The target is a DUF1491 domain-containing protein from Micavibrio aeruginosavorus.

Target sequence: MLGFRAITAKRELMSMAAMKENRIATHLWVEAELRRLSDSGIGVYVTARGDKTGGMVIQKVSDLCGQCRLMGLQRDLLGKLVWINVLQDEIVPESEADLYIQRAKQRDPDLWIIEIEDRTMQADFGKNVF

Starting nanobody, numbered sequentially along the chain: QVQLQESGGGLVQAGGSLRLSCAASGSLSGYNIMGWYRQAPGKQRELVAAINKDGTTKYANSVKGRFTISRDNAANTVYLQMNSLKPEDTAVYYCNVIKMYAGNETEEYWGQGTQVTVSS

All structures and effects described here come from a predictive model, not from measurement, and real binding may differ.

## Round 1: Ile33→Pro

Ile33→Pro, in the nanobody's CDR1, is predicted to impair binding severely. Isoleucine rests against target Asp76, Leu77 and Leu78, whereas with proline the model finds no reliable arrangement of the complex. Proline probably gives up nonpolar contact and may strain the backbone. The starting sequence remains the template, the best design so far, on which each change is made.

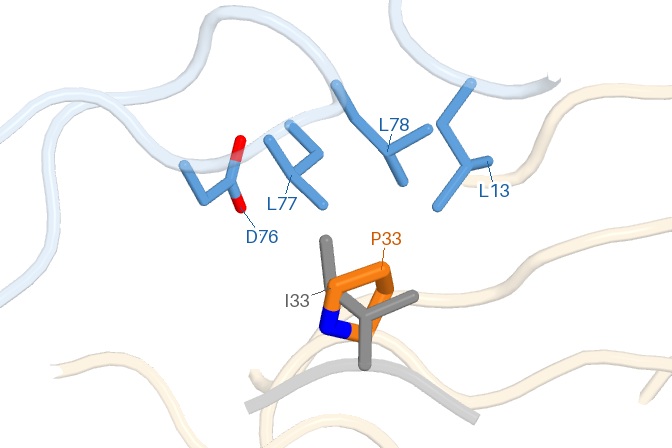
Ile33→Pro near target Asp76, Leu77 and Leu78, with the old side chain gray, the new one orange and target residues blue. Throughout, dashed lines are the polar contacts of just the one model drawn; only those that persist from model to model count as bonds in the text.

## Round 2: Ile33→Phe

With Ile33→Phe, the prediction is that binding is greatly impaired. Again no dependable complex emerges. Phenylalanine is nonpolar like isoleucine, so the space beside target Leu77 and Leu78 seems to demand a particular shape as well. Ile33 stays.

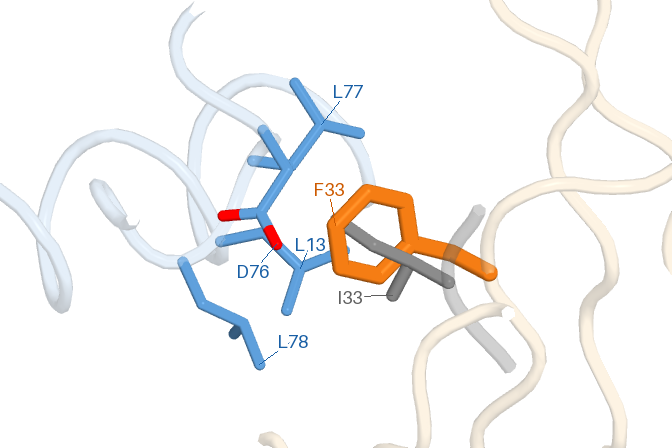
Ile33→Phe beside target Leu13, Asp76, Leu77 and Leu78.

## Round 3: Tyr101→Arg

Tyr101→Arg, in CDR3, is predicted to improve binding. The tyrosine's backbone hydrogen-bonds to target Gln74, while arginine merely grazes target Gln74, Ile84 and Gln88. Binder Lys58 also loses its hydrogen bond to the backbone of target Leu78. These contacts do not explain the gain. Arg101 enters the template.

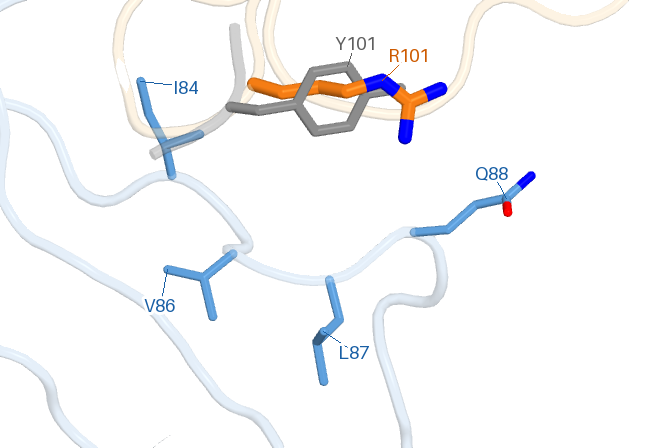
Tyr101→Arg with target Ile84, Val86, Leu87 and Gln88.

## Round 4: Met100→Tyr

Changing CDR3 by Met100→Tyr is predicted to impair binding sharply. Methionine lies against target Asp76, Leu77 and Ile84. Tyrosine still meets Asp76 and Ile84 and hydrogen-bonds to the Leu77 backbone. However, binder Tyr31 loses its hydrogen bond to target Asp76 and its packing there and on Val82, suggesting that the two tyrosines compete for room. The template keeps methionine.

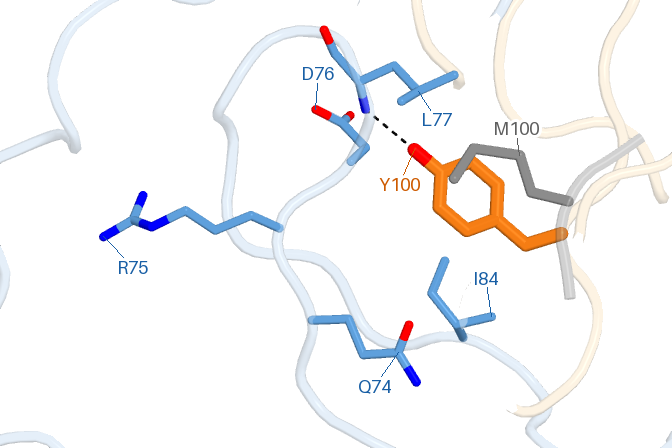
Met100→Tyr among target Gln74, Asp76, Leu77 and Ile84.

## Round 5: Met100→Arg

Met100→Arg is predicted to impair binding heavily, and the model cannot place the nanobody with confidence. Although target Asp76 offers an opposite charge, methionine also covers target Leu77 and Ile84, which are probably poor surroundings for a charged group. The change is discarded.

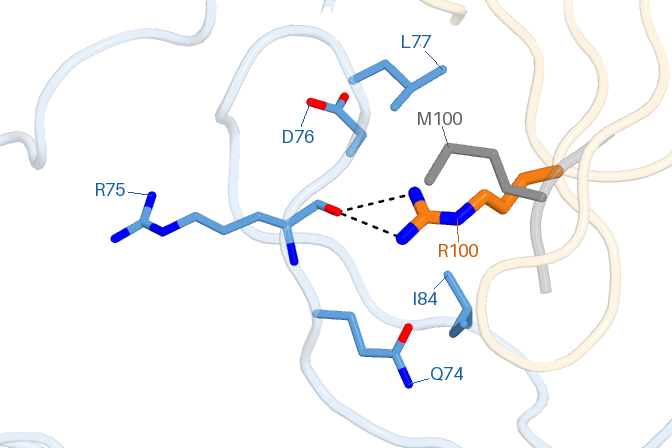
Met100→Arg near target Asp76, Leu77 and Ile84.

## Round 6: Glu108→Met

Glu108→Met, late in CDR3, leaves predicted binding about the same. Glutamate touches Ala9 on a target helix and hydrogen-bonds to the Lys10 backbone. Methionine gives up that bond but lies against target Ala6, Ala9 and Lys10. The exchange of polar for nonpolar contact appears even, and Glu108 is retained.

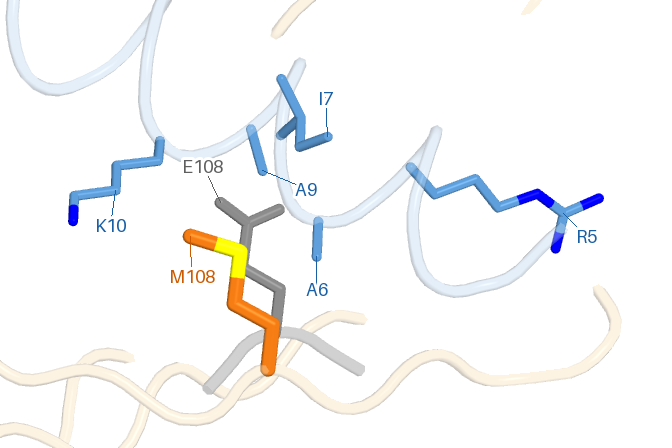
Glu108→Met beside target Ala6, Ala9 and Lys10.

## Round 7: Tyr31→His

In CDR1, Tyr31→His is predicted to improve binding. Both residues hydrogen-bond to target Asp76 and sit against Asp76, Val82 and Ile84. Elsewhere, the backbone of binder Arg101 gains a hydrogen bond to target Gln74. The smaller ring may do the same job while leaving CDR3 more room to settle. His31 joins Arg101 in the template.

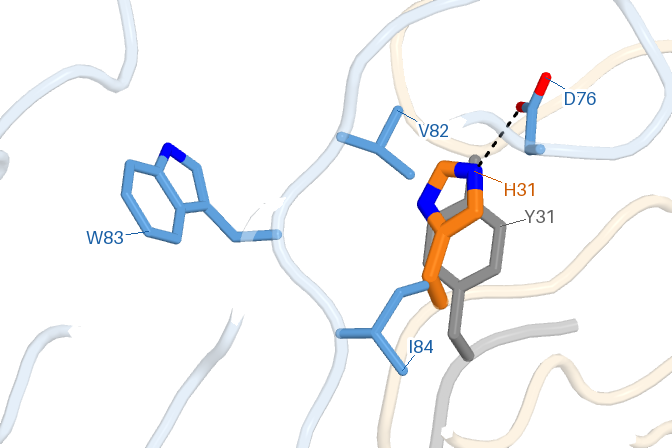
Tyr31→His against target Asp76, Val82 and Ile84.

## Round 8: Lys58→Phe

Lys58→Phe, in CDR2, has little effect on predicted binding. Lysine touches target Met16 and Leu78, and phenylalanine keeps only Met16. Neither the charge nor the Leu78 contact seems essential here. Lysine remains.

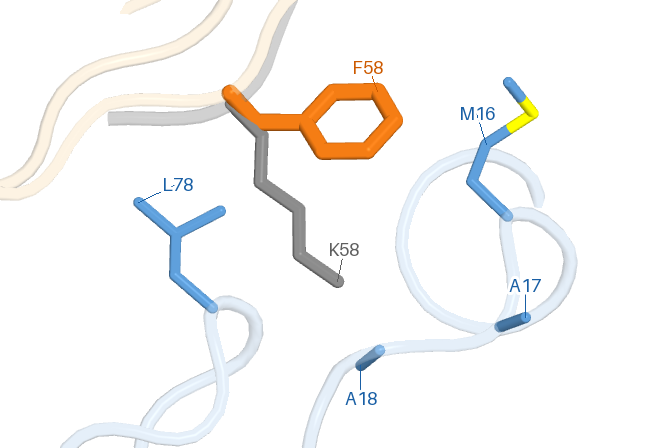
Lys58→Phe near target Met16, Ala17 and Leu78.

## Round 9: Asn52→Gln

The CDR2 change Asn52→Gln is predicted to impair binding greatly. Asparagine hydrogen-bonds to target Asp76 and rests on Leu78. Glutamine, one methylene longer, instead meets target Leu77 and bonds to its backbone. The nanobody shifts on the target, and binder His31 loses its hold on target Asp76 and Val82. New contacts elsewhere evidently fail to compensate, so side-chain length appears critical. Asn52 is kept.

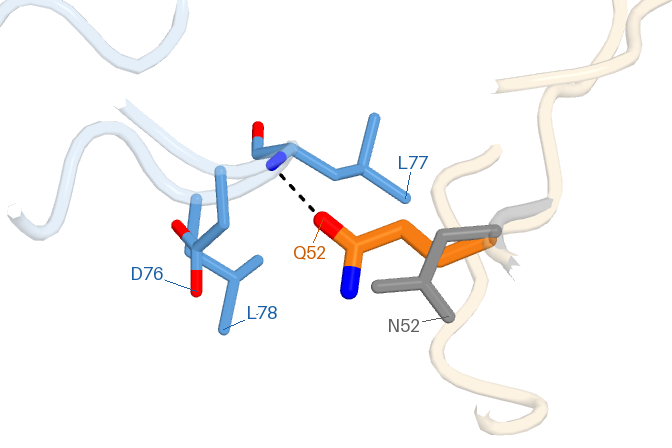
Asn52→Gln with target Asp76, Leu77 and Leu78, the old binder superimposed on the new pose.

## Round 10: His31→Met

His31→Met is predicted to impair binding. Methionine preserves the packing on target Val82 and Ile84 but cannot hydrogen-bond to Asp76 as histidine and tyrosine do. The backbones of binder Arg101 and Gly103 also lose their bonds to target Gln74. Nonpolar contact alone seems insufficient at position 31, and histidine stays.

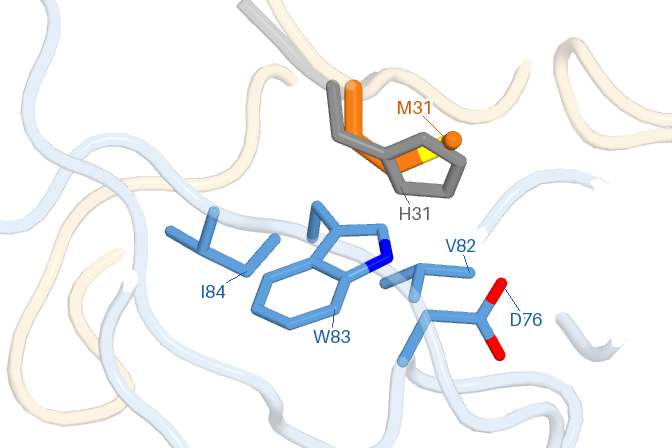
His31→Met beside target Asp76, Val82 and Ile84.

## Round 11: Met100→Tyr

Made on the template carrying His31, Met100→Tyr is predicted to improve binding. As in round 4, tyrosine keeps methionine's contacts with target Asp76 and Ile84 and hydrogen-bonds to the Leu77 backbone. This time, binder residue 31 holds on to Asp76.

CDR3 also rearranges: Arg101 trades its bond to target Gln74 for one to Gln88, Ala102 moves from target Val86 to Leu87, and Gly103 forms a backbone-to-backbone hydrogen bond with target Asn85. The templates of rounds 4 and 11 differ only at position 31, so the smaller histidine plausibly makes space for the new ring. A substitution's value can depend on its neighbours. Tyr100 is carried forward.

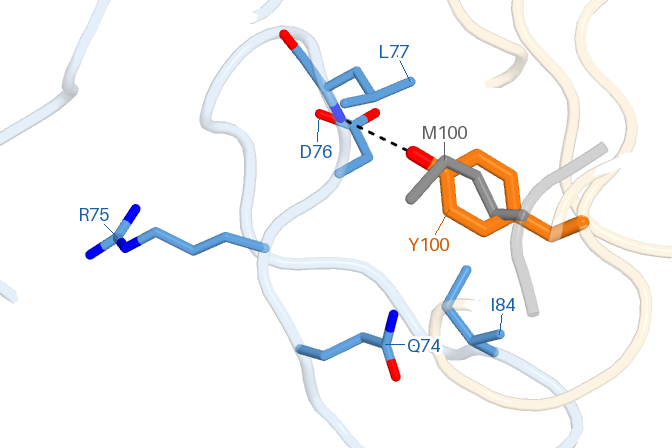
Met100→Tyr with target Gln74, Asp76, Leu77 and Ile84.

## Round 12: Tyr100→Trp

With Tyr100→Trp, predicted binding is essentially unchanged. Tryptophan covers target Asp76, Leu77 and Ile84 but lacks tyrosine's bond to the Leu77 backbone. Its broader ring may make up the difference. The template retains tyrosine.

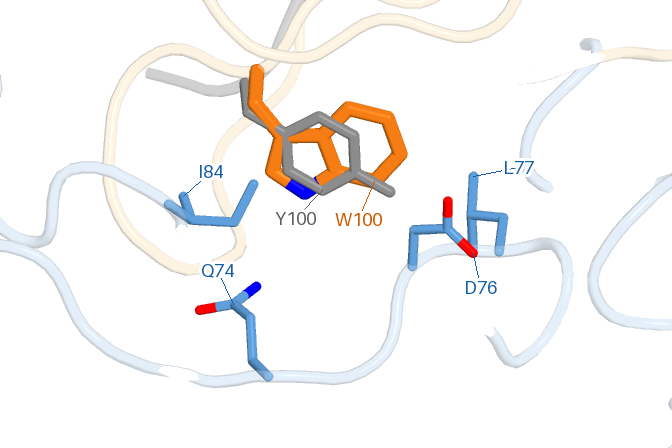
Tyr100→Trp against target Asp76, Leu77 and Ile84.

## Round 13: Thr56→Tyr

Thr56→Tyr, in CDR2, makes no appreciable difference to predicted binding. Both side chains lie against target Leu78 and Lys80, so the added bulk finds no new partner. Thr56 stays.

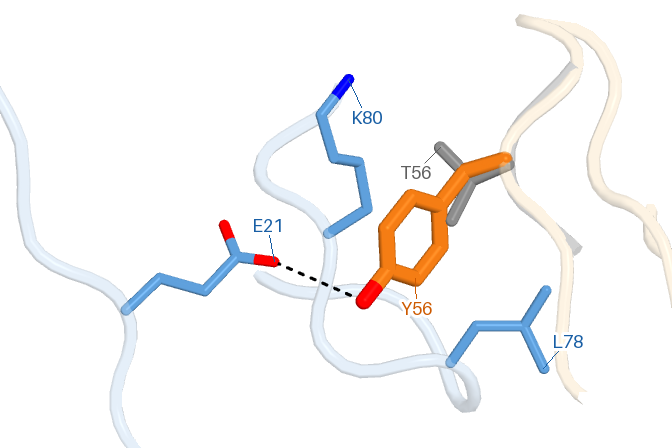
Thr56→Tyr near target Glu21, Leu78 and Lys80.

## Round 14: Asn104→Arg

After Asn104→Arg in CDR3, binding is predicted to stay much as it was. Asparagine's hydrogen bond to target Gln74 gives way to glancing contact with Lys10 and Gln74, while binder Lys58 gains a bond to the backbone of target Met16. The Asn104 bond seems dispensable, but arginine offers no advantage and is not adopted.

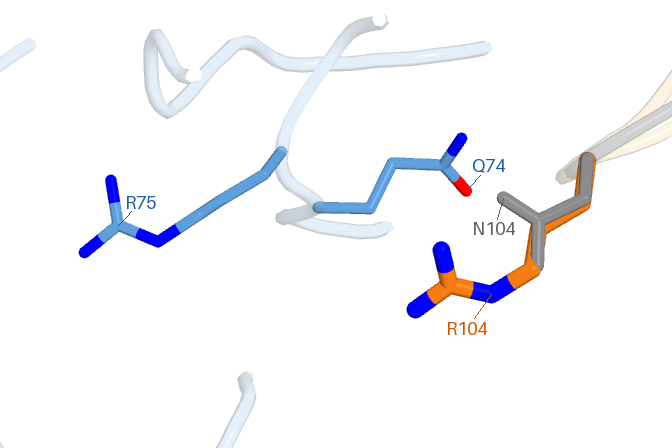
Asn104→Arg beside target Gln74 and Arg75.

## Round 15: Gly103→Tyr

Gly103→Tyr, also in CDR3, is predicted to be roughly neutral for binding. Glycine's backbone hydrogen-bonds to target Gln74 and Asn85. Tyrosine keeps the Asn85 bond, adds bonds to the backbones of target Leu73 and Val86, and settles against Gly72, Gln74 and Val86. Why these extra contacts bring no gain is unclear. Glycine is kept.

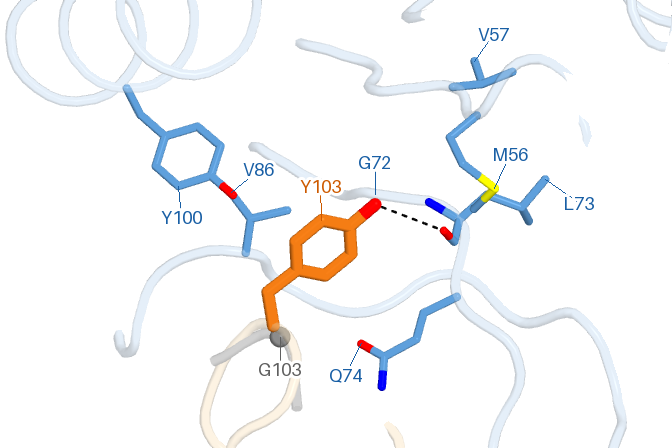
Gly103→Tyr among target Gly72, Leu73, Gln74 and Val86.

## Round 16: Ile33→Met

Ile33→Met is predicted to impair binding severely. Methionine keeps target Leu78 and reaches Leu13, but leaves Asp76 and Leu77. In CDR3, the bonds from Arg101 to target Gln88 and from Gly103 to target Asn85 disappear. Taken with proline and phenylalanine, this suggests that the site depends on isoleucine's compact, branched shape. Ile33 remains.

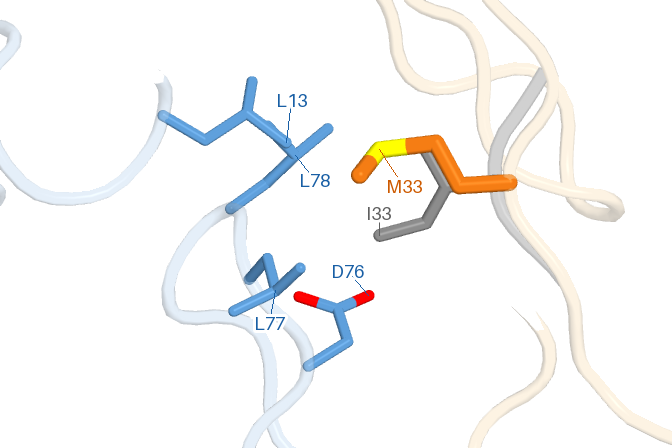
Ile33→Met with target Leu13, Asp76, Leu77 and Leu78.

## Round 17: Ala102→Phe

Ala102→Phe, in CDR3, leaves predicted binding near the template's level. Alanine touches target Leu87, and phenylalanine extends this to Asn85 and Gln88. Binder Arg101 loses its hydrogen bond to Gln88, which may cancel the added packing. Alanine stays.

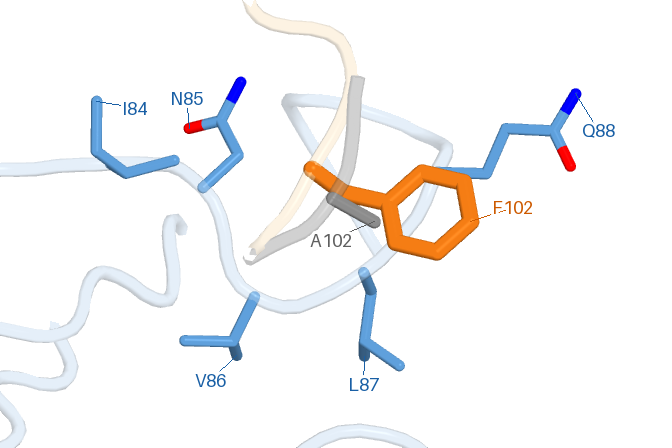
Ala102→Phe beside target Asn85, Leu87 and Gln88.

## Round 18: Ile98→Phe

Ile98→Phe, early in CDR3, is predicted neither to improve nor to impair binding appreciably. Isoleucine contacts target Ala9 and Leu77, and phenylalanine adds Lys10 and Leu13. Binder Thr106 gains a hydrogen bond to target Lys10, but binder Glu108 loses its contacts with Ala9 and Lys10. The ring seems to redistribute contact along the helix, and Ile98 is retained.

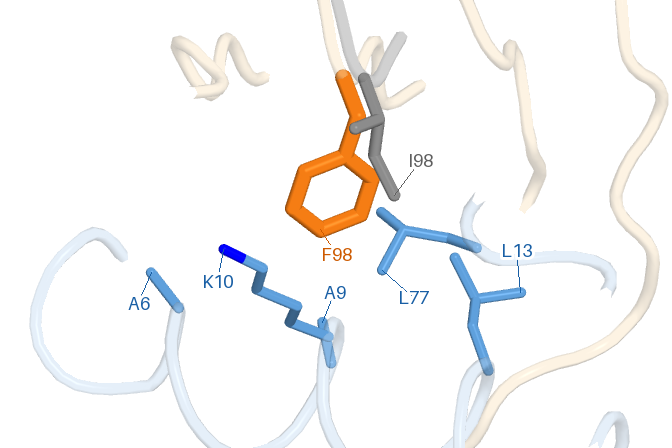
Ile98→Phe near target Ala9, Lys10, Leu13 and Leu77.

## The resulting design

The best design is the template from round 11, carrying Tyr31→His, Met100→Tyr and Tyr101→Arg. It is predicted to bind far better than the starting nanobody, and its interface is modelled with confidence.

Final sequence: QVQLQESGGGLVQAGGSLRLSCAASGSLSGHNIMGWYRQAPGKQRELVAAINKDGTTKYANSVKGRFTISRDNAANTVYLQMNSLKPEDTAVYYCNVIKYRAGNETEEYWGQGTQVTVSS

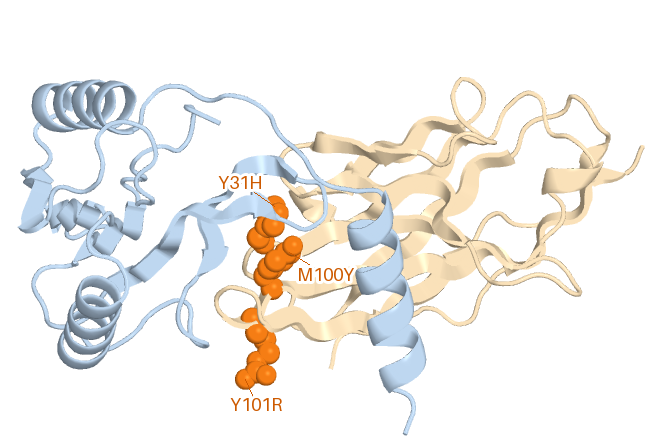
The whole final complex, with the target pale blue, the binder pale orange and side chains that differ from the start as orange spheres.

## What the target wants

The predictions centre on target Asp76, Leu77 and Leu78, together with nearby Val82 and Ile84. They favor a small hydrogen-bonding ring, histidine, at binder position 31 and the short amide of Asn52, both bonded to Asp76. Position 33 needs branched isoleucine against the two leucines. Position 100 suits tyrosine or tryptophan when His31 is present. Arginine is favored over tyrosine at 101, although the reason is uncertain.

Binder Tyr37, Leu47, Ile98, Glu108 and Trp110 extend the modelled interface over the target helix, with the framework residues among them untested. Positions 56, 58, 98, 102, 103, 104 and 108 each tolerate the substitution tried, but added bulk there brings no predicted gain.

The predictions argue against reshaping Ile33, lengthening Asn52, removing the hydrogen-bonding group at 31, placing arginine at 100, or combining tyrosines at 31 and 100. Above all, they favor side chains that fit together around target Asp76 and preserve the hydrogen bonds to it.